# Shaping a nanobody against cysteine dioxygenase

Target, cysteine dioxygenase from Pseudomonadota: MPTGENEVAFSLKEFVLEARSAAAEEHPVAAVNNLMVQTFADPDAIAAAVRPFGTGDETLYEDEQVSVYWVSFAPHELVPPHNHKMPAFLGVYQGVEINRLYRRARTGSLEEIKQKRLLPGDTLSLGGEGIHAVYAEGDAPSLGLHVYLGSLSTIERELFDSETGESMSFTTENYHKLVRPLD

Starting nanobody: QVQLVESGGGMVQPGGSLRLSCAASGFAFEFNGLSWVRRAPGKGPEWVSTISGLEGRTSYADSVKGRFTISRDNAKNTLYLQMNSLKPEDTALYYCTAHVKYLIYGEGVEIDYWGQGTQVTVSS

Predicted structure:
């Protein structure tokens, strides 16, 4: 029997269970980061196992310690700059995703400091105050799996106006005030 | 698009058995709780049984315990209800439901999806 046949298939359920286990470890930031890097080393295995879901970010698991999401970003609309108020771990398995990273100056202005172009297999981690805006490059969405060390759907976190630097609560109403077409 | 399509209903004599199926698509099936809900003529909806997502824990209404068994096949995205020892009181339209959680524009949203239902008729 050839070795490795049982190692080929990616299991989304197993990933979620591993993320929960990593979040419970003594050093959860390092444990989750290691899980993400190892998981995304084979993005094609993820793509083969994970059928496209509907619109929006689908919750795969969430409790007070950890959240796991299936995520899709659109190519023609910039998700406004925002934070997560918890460590965030992003991985892309299909498409190309642009992350614009920002710093908040002491004066309150918002400064774009870097863009990261994530290809299938790439990961990105952000601290709780890390600020990013996101869109997919090209004409197809980017697809990913995200892990957060906390309950993302219940946390009070912030959106930022990219032009003025003004912060506001991350709500549906405020999101719609800030969303911008890219072209 | 989320779809839930029930099948397997029909007419059966008291004491008989039926197996209902619900084919699901458009959401992360294995991570979401699924339920059977029934509506008898002239009555409101009555919860029958639930199976949770990851752990697969089951629960049943007292009226069906010991007679009905909920199960799921995650490889086929299909929910089942095995109904044994059927009684005339089990006559109803049976719905498959899914409780799906999303993060939409930064807010947690829970959406309940319902199938069209499949009719079960138990008559002497």
């Amino acid at each position: 029997m050839p070795t490795g046949e049982n190692e080929v298939a990616f299991s989304l359920k197993e990933f979620v269970l591993e993320a929960r286990s990593a979040a419970a470890e003594e050093h959860p930031v390092a444990a989750v980061n290691n899980l993400m890097v190892q998981t995304f080393a084979d993005p094609d295995a993820i793509a083969a196992a994970v059928r496209p879901f509907g619109t929006g970010d689908e919750t795969l698991y969430e409790d007070e310690q950890v959240s796991v999401y299936w995520v899709s970003f659109a190519p023609h609309e910039l998700v406004p700059p925002h934070n997560h108020k918890m460590p965030a771990f992003l991985g892309v398995y299909q498409g190309v995703e642009i992350n614009r990273l920002y710093r908040r100056a002491r004066t309150g202005s918002l400064e774009e400091i870097k863009q990261k172009r994530l290809l299938p297999g790439d990961t990105l981690s952000l601290g709780g105050e890390g600020i990013h805006a996101v869109y997919a490059e090209g004409d197809a969405p980017s697809l990913g799996l995200h892990v957060y060390l906390g309950s993302l759907s219940t946390i009070e976190r912030e959106l930022f106006d990219s032009e003025t630097g003004e912060s506001m609560s991350f709500t549906t109403e405020n999101y719609h005030k800030l969303v911008r077409p890219l072209d | 698009q989320v779809q839930l399509v029930e099948s397997g209903g029909g007419m059966v004599q008291p004491g008989g058995s039926l197996r209902l199926s619900c084919a699901a698509s458009g959401f992360a099936f294995e991570f979401n709780g699924l339920s059977w809900v029934r509506r008898a003529p002239g009555k409101g909806p009555e919860w029958v049984s639930t199976i949770s997502g990851l752990e697969g824990r089951t629960s049943y209404a007292d009226s069906v315990k010991g007679r009905f068994t909920i199960s799921r096949d995650n490889a086929k995205n299909t929910l089942y209800l095995q109904m044994n020892s059927l009684k005339p009181e089990d006559t109803a339209l049976y719905y498959c439901t899914a409780h799906v959680k999303y993060l939409i524009y930064g807010e947690g949203v829970e959406i309940d999806y319902w199938g069209q239902g499949t009719q079960v008729t138990v008559s002497s």

The site centres on a target strand, Asp57 to Tyr61, whose backbone pairs with the nanobody's CDR3 loop. CDR1 and CDR2 meet this strand and the helix carrying target Lys13, while CDR3 extends to the helices around target Leu152 and Thr172. Numbering is sequential along each chain and follows no antibody scheme.

All structures and effects on binding are computed, not measured. Each trial mutates the best design so far, called the incumbent.

## The central strand and its flanks

Problem 1. What does Leu103Tyr, in CDR3, do to binding?

Solution. Predicted affinity falls sharply. Binder Leu103 makes a backbone hydrogen bond with target Asp57 and nestles against target Tyr69, Leu152 and Ser153. The variant cannot be placed reliably, suggesting that this niche is too tight for a long ring with a polar tip. Leucine stays.

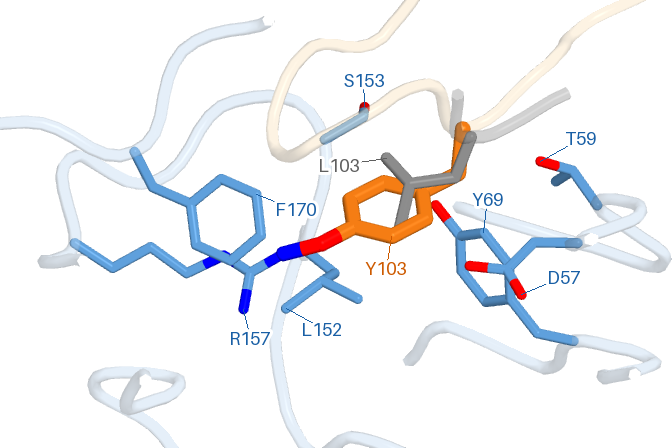
Leu103Tyr near target Asp57, Tyr69 and Leu152, with the old side chain gray, the new one orange and target residues blue. Each close-up shows one of several predicted models, with close polar atoms joined by dashes; some don't hold up in repeat predictions, and the text doesn't count them.

Problem 2. How does Ala28Arg, in CDR1, fare?

Solution. Predicted binding is improved, making this the incumbent. Alanine rests on target Phe53 and hydrogen-bonds through its backbone to target Glu58. Arginine lies against target Phe53, Glu58 and Trp70, forms a salt bridge with Glu58 and hydrogen-bonds to the target Arg51 backbone. Its reach and positive charge probably both help. Nearby, binder Lys101 gains packing with target Thr59, while binder Val100 loses its contact with target Glu58.

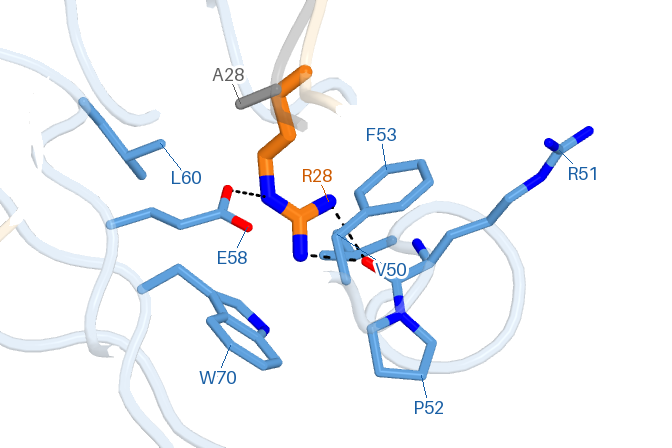
Ala28Arg among target Arg51, Phe53, Glu58 and Trp70.

Problem 3. What follows from Leu54Trp in CDR2, together with Tyr105His and Asp112Thr in CDR3?

Solution. Predicted affinity rises, and all three mutations are carried forward. Binder Leu54 touches target Tyr61 and bonds through its backbone to target Lys13. Tryptophan spreads over target Lys13, Val16, Leu17 and Tyr61, hydrogen-bonding instead to the target Leu60 backbone.

Binder His105 keeps tyrosine's contacts with target Thr172 and Tyr175 but not His176, and position 112 has no steady contact either way. Binder Arg28 trades target Trp70 for Leu12, and binder Phe31 loses target Val16. Tryptophan seems the likeliest contributor, though this trial cannot separate the three.

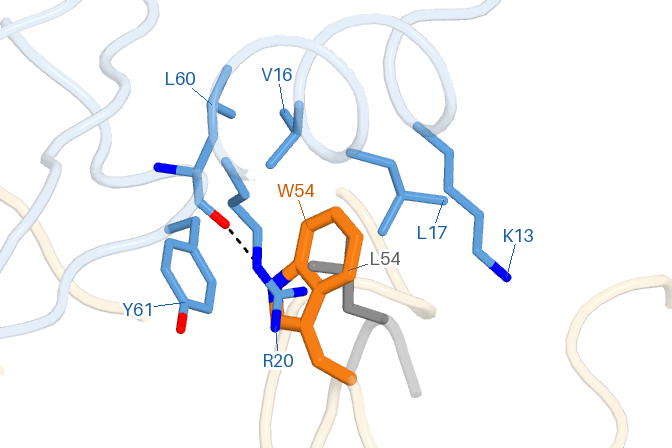
Leu54Trp beside target Lys13, Val16, Leu17, Leu60 and Tyr61.

## The N-terminal helix

Problem 4. Phe31Leu, Trp54Tyr and Lys101Leu change one residue in each CDR. What is the result?

Solution. Predicted binding is greatly reduced, and no dependable pose emerges. In the incumbent, Phe31 sits against target Leu12, Lys13 and Leu60, Trp54 covers the same helix, and Lys101 pairs backbones with target Thr59. Any of the three mutations could contribute, and none is kept.

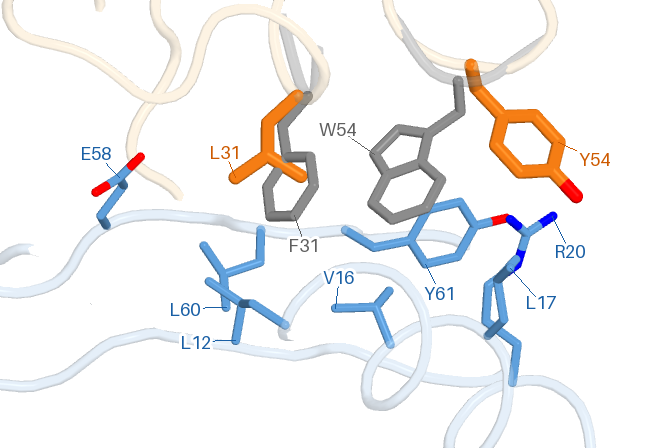
Trp54Tyr and Phe31Leu laid onto the incumbent's pose, near target Leu12, Val16, Leu60 and Tyr61.

Problem 5. What is the effect of Trp54Ile alone?

Solution. Predicted affinity drops steeply. Isoleucine only grazes the target helix, losing the packing on target Tyr61 and the hydrogen bond to target Leu60. Hydrophobicity alone appears insufficient, since isoleucine has neither tryptophan's broad face nor its ring NH.

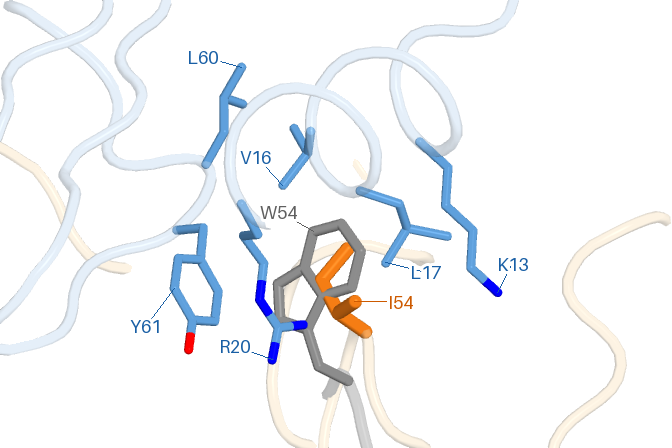
Trp54Ile facing target Lys13, Val16, Leu17 and Leu60.

## The CDR3 and CDR1 contact patches

Problem 6. How does the design respond to Gly106Asp, in CDR3?

Solution. There is a large fall in predicted affinity. Glycine brushes target Arg157 and Phe170, while the aspartate variant has no reliable placement despite that nearby positive charge. The loop may lack room for a side chain, or need a backbone shape that glycine adopts easily.

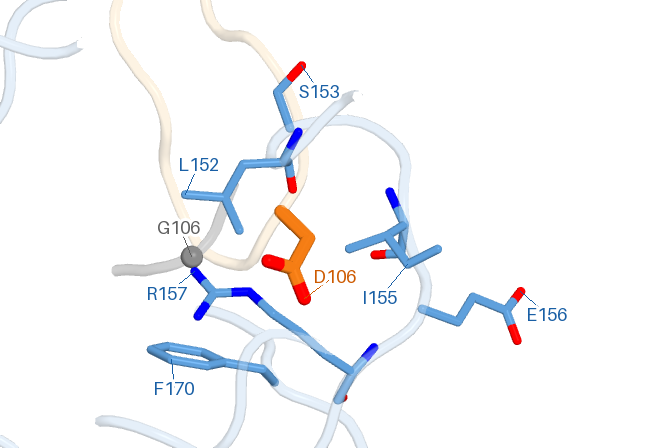
Gly106Asp laid onto the incumbent's pose, near target Ser153, Arg157 and Phe170.

Problem 7. What happens when Phe31Tyr in CDR1 joins Tyr102Phe and Gly106Lys in CDR3?

Solution. Predicted binding is much reduced, with no trustworthy complex to inspect. The mutations add a hydroxyl near target Leu12 and Leu60, remove one from the ring resting on target Glu58, and replace the glycine. That last change might suffice, so the aromatic swaps cannot be judged individually.

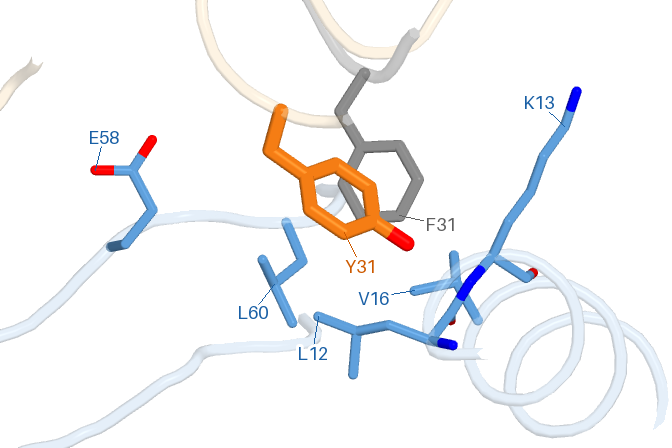
Phe31Tyr beside target Leu12, Lys13 and Leu60.

Problem 8. Does Glu107Tyr, in CDR3, help or hurt?

Solution. Predicted affinity falls a long way. Binder Glu107 leans on target Thr171 and hydrogen-bonds to both the backbone and side chain of target Thr172. Tyrosine leaves the pose uncertain, plausibly because a bulky ring cannot reproduce a carboxylate's hydrogen bonds.

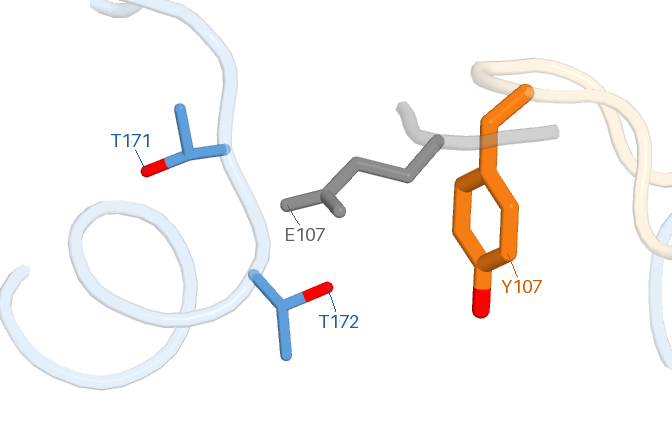
Glu107Tyr laid onto the incumbent's pose, beside target Thr171 and Thr172.

Problem 9. What about Glu107Asn at the same position?

Solution. Predicted binding is again heavily reduced, and the pose is unresolved. Asparagine can hydrogen-bond, but it is shorter and neutral. Both replacements fit the idea that target Thr172 favors glutamate's particular reach and charged oxygens.

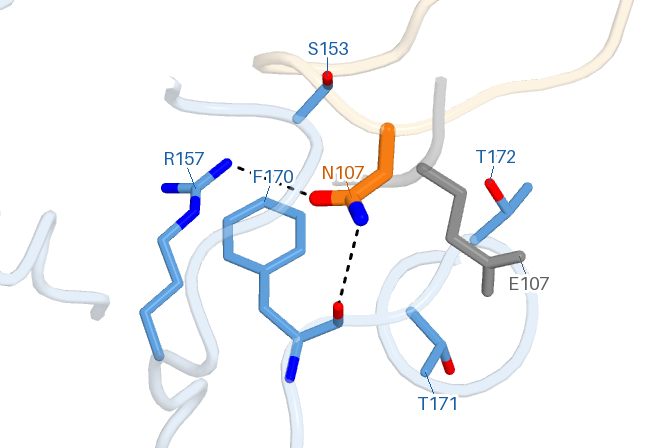
Glu107Asn near target Arg157, Thr171 and Thr172.

Problem 10. How does Phe31Asp, in CDR1, compare with the incumbent?

Solution. Its predicted affinity is far lower, and it docks unconvincingly. Swapping a ring for a small charged group probably sacrifices the nonpolar packing on target Leu12 and Leu60, and the positive charge of target Lys13 does not appear to compensate.

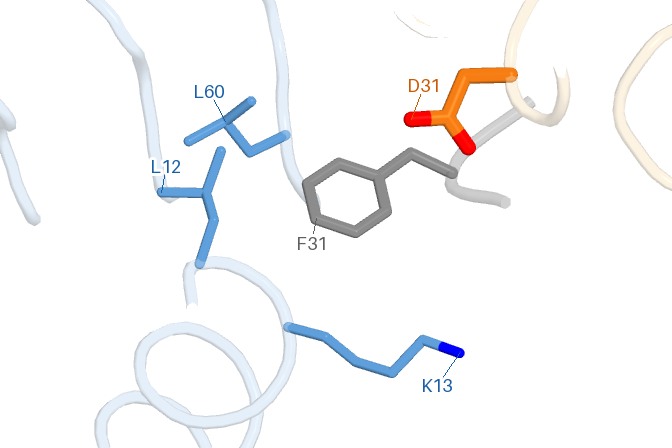
Phe31Asp among target Leu12, Lys13 and Leu60.

Problem 11. What comes of Phe27Val and Phe31Trp in CDR1, plus Gly106Tyr in CDR3?

Solution. Predicted binding is severely reduced. The mutations shrink a residue skimming target Phe53, enlarge the ring against target Leu12 and Leu60, and add bulk near target Arg157 and Phe170. Crowding is plausible, but without a credible pose the cause stays open.

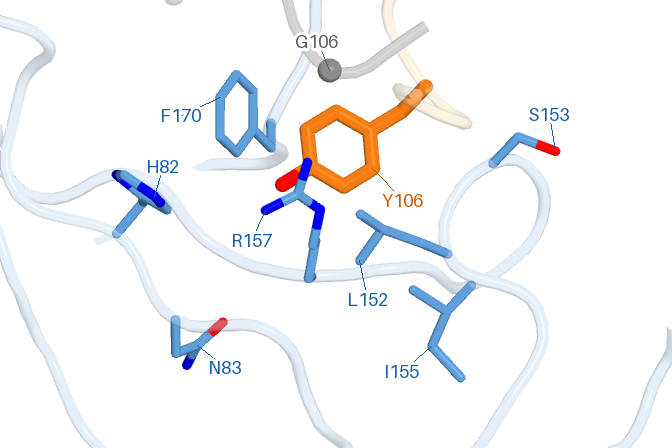
Gly106Tyr laid onto the incumbent's pose, near target Leu152, Arg157 and Phe170.

Problem 12. What does Phe27Asp do by itself?

Solution. Predicted affinity falls substantially. Phenylalanine makes only glancing contact with target Phe53, as aspartate does with target Ala49, Val50, Arg51 and Phe53. Binder Lys101 also loses its packing on target Thr59. These changes hardly explain so large a loss; perhaps the ring supports the shape of CDR1.

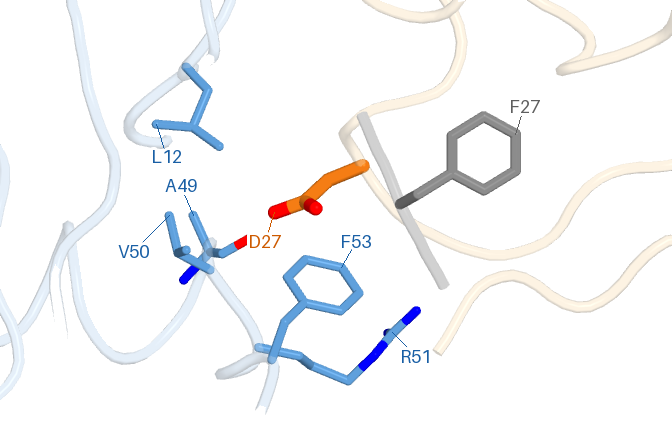
Phe27Asp near target Ala49, Val50, Arg51 and Phe53, with the old binder laid onto the new pose.

Problem 13. How does Phe31Leu fare as a single mutation?

Solution. Predicted binding is strongly reduced, with no settled pose. Because leucine is still hydrophobic, the patch formed by target Leu12, Lys13 and Leu60 seems to favor phenylalanine's size or flat shape as well.

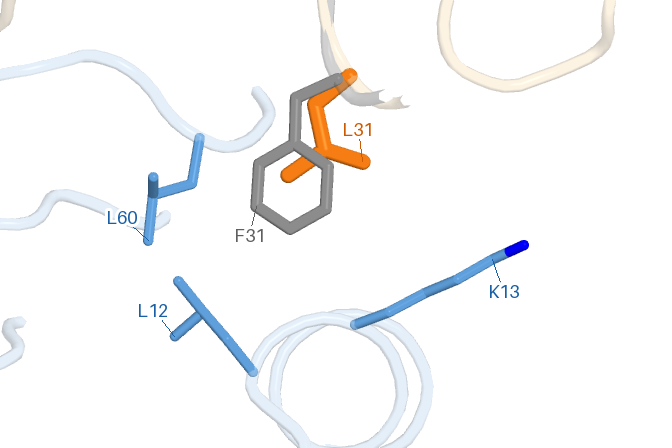
Phe31Leu laid onto the incumbent's pose, against target Leu12, Lys13 and Leu60.

Problem 14. What is the outcome of Gly106Ile, in CDR3?

Solution. Predicted affinity plunges, and the variant cannot be positioned with confidence. Acidic and hydrophobic replacements both fare poorly beside target Arg157 and Phe170, which suggests a constraint of space or backbone geometry. The design from trial 3 remains the incumbent.

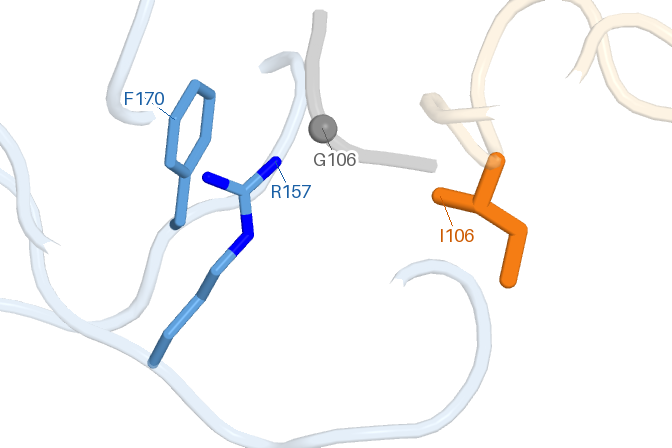
Gly106Ile laid onto the incumbent's pose, beside target Arg157 and Phe170.

## Around the target's Phe53 loop

Problem 15. What does Tyr102Lys, in CDR3, change?

Solution. Predicted affinity rises, and this variant becomes the incumbent. Tyrosine's packing on target Glu58 gives way to a hydrogen bond with the target Thr55 backbone. Elsewhere, binder Glu30 gains packing and a salt bridge with target Lys13. A flexible, positive side chain may suit the acidic neighborhood of target Asp57 and Glu58, although Lys102 forms no salt bridge itself.

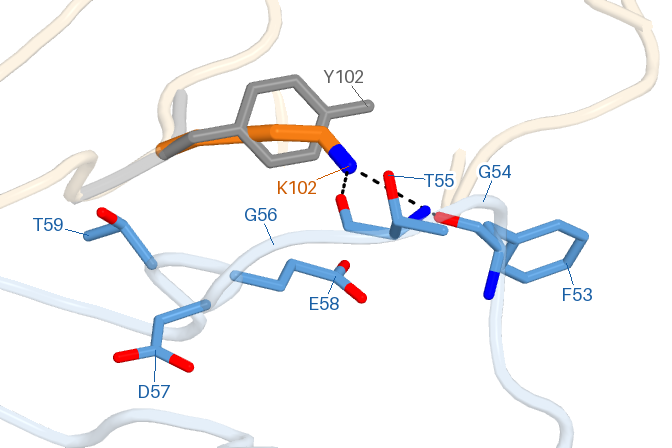
Tyr102Lys near target Thr55, Asp57 and Glu58.

Problem 16. How does Gly26Arg, in CDR1, affect the design?

Solution. Predicted binding is essentially unchanged, so the incumbent keeps its glycine. Both residues merely skim target Phe53, and arginine apparently finds no partner at this edge of the site.

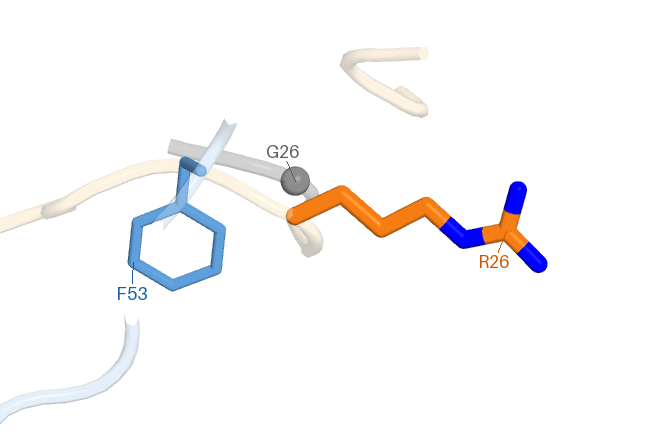
Gly26Arg beside target Phe53.

Problem 17. What results from Arg28Ala, Trp54Phe and Lys102Gly, one in each CDR?

Solution. Predicted binding is reduced by a wide margin, and the incumbent stands. Binder Ala28 still touches target Phe53 and bonds through its backbone to target Glu58, but loses the salt bridge and the contacts with target Leu12 and Arg51. Binder Phe54 holds the helix, with a backbone bond to target Lys13, yet gives up target Tyr61 and the Leu60 hydrogen bond. Binder Gly102 loses the bond to target Thr55.

The salt bridge from binder Glu30 and the packing of binder Lys101 also disappear. The loss cannot be assigned to any one mutation.

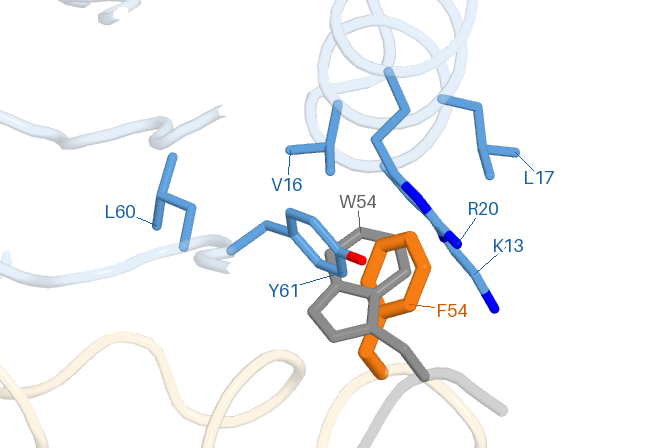
Trp54Phe near target Lys13, Val16, Leu17, Leu60 and Tyr61.

## The whole interface

The best design comes from trial 15 and carries Ala28Arg, Leu54Trp, Tyr102Lys, Tyr105His and Asp112Thr. Its predicted binding is far better than the starting nanobody's, and its interface is modelled with confidence.

Final sequence: QVQLVESGGGMVQPGGSLRLSCAASGFRFEFNGLSWVRRAPGKGPEWVSTISGWEGRTSYADSVKGRFTISRDNAKNTLYLQMNSLKPEDTALYYCTAHVKKLIHGEGVEITYWGQGTQVTVSS

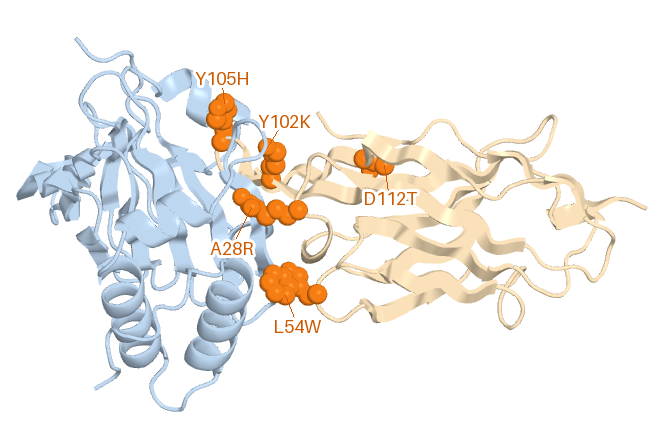
The final complex, with the target pale blue, the binder pale orange and side chains that differ from the start as orange spheres.

Where the target's N-terminal helix meets its central strand, the predictions favor two binder aromatics: phenylalanine at 31, and tryptophan at 54, which both packs and donates a hydrogen bond. Binder Glu30 and Glu55 border them with salt bridges to target Lys13 and Arg20, respectively.

Along the acidic strand and the loop before it, the predictions favor long, positive side chains at binder positions 28 and 102, alongside backbone pairing through 101 and 103. The rest of CDR3 does best with leucine at 103, glycine at 106, and glutamate at 107 to engage target Thr172.

The predictions argue against tyrosine at binder position 103, added side chains at 106, smaller residues at 31 or 54, losing the carboxylate at 107, and aspartate at 27. Even residues that scarcely meet the target, like binder Phe27 and Gly106, can matter greatly to predicted affinity.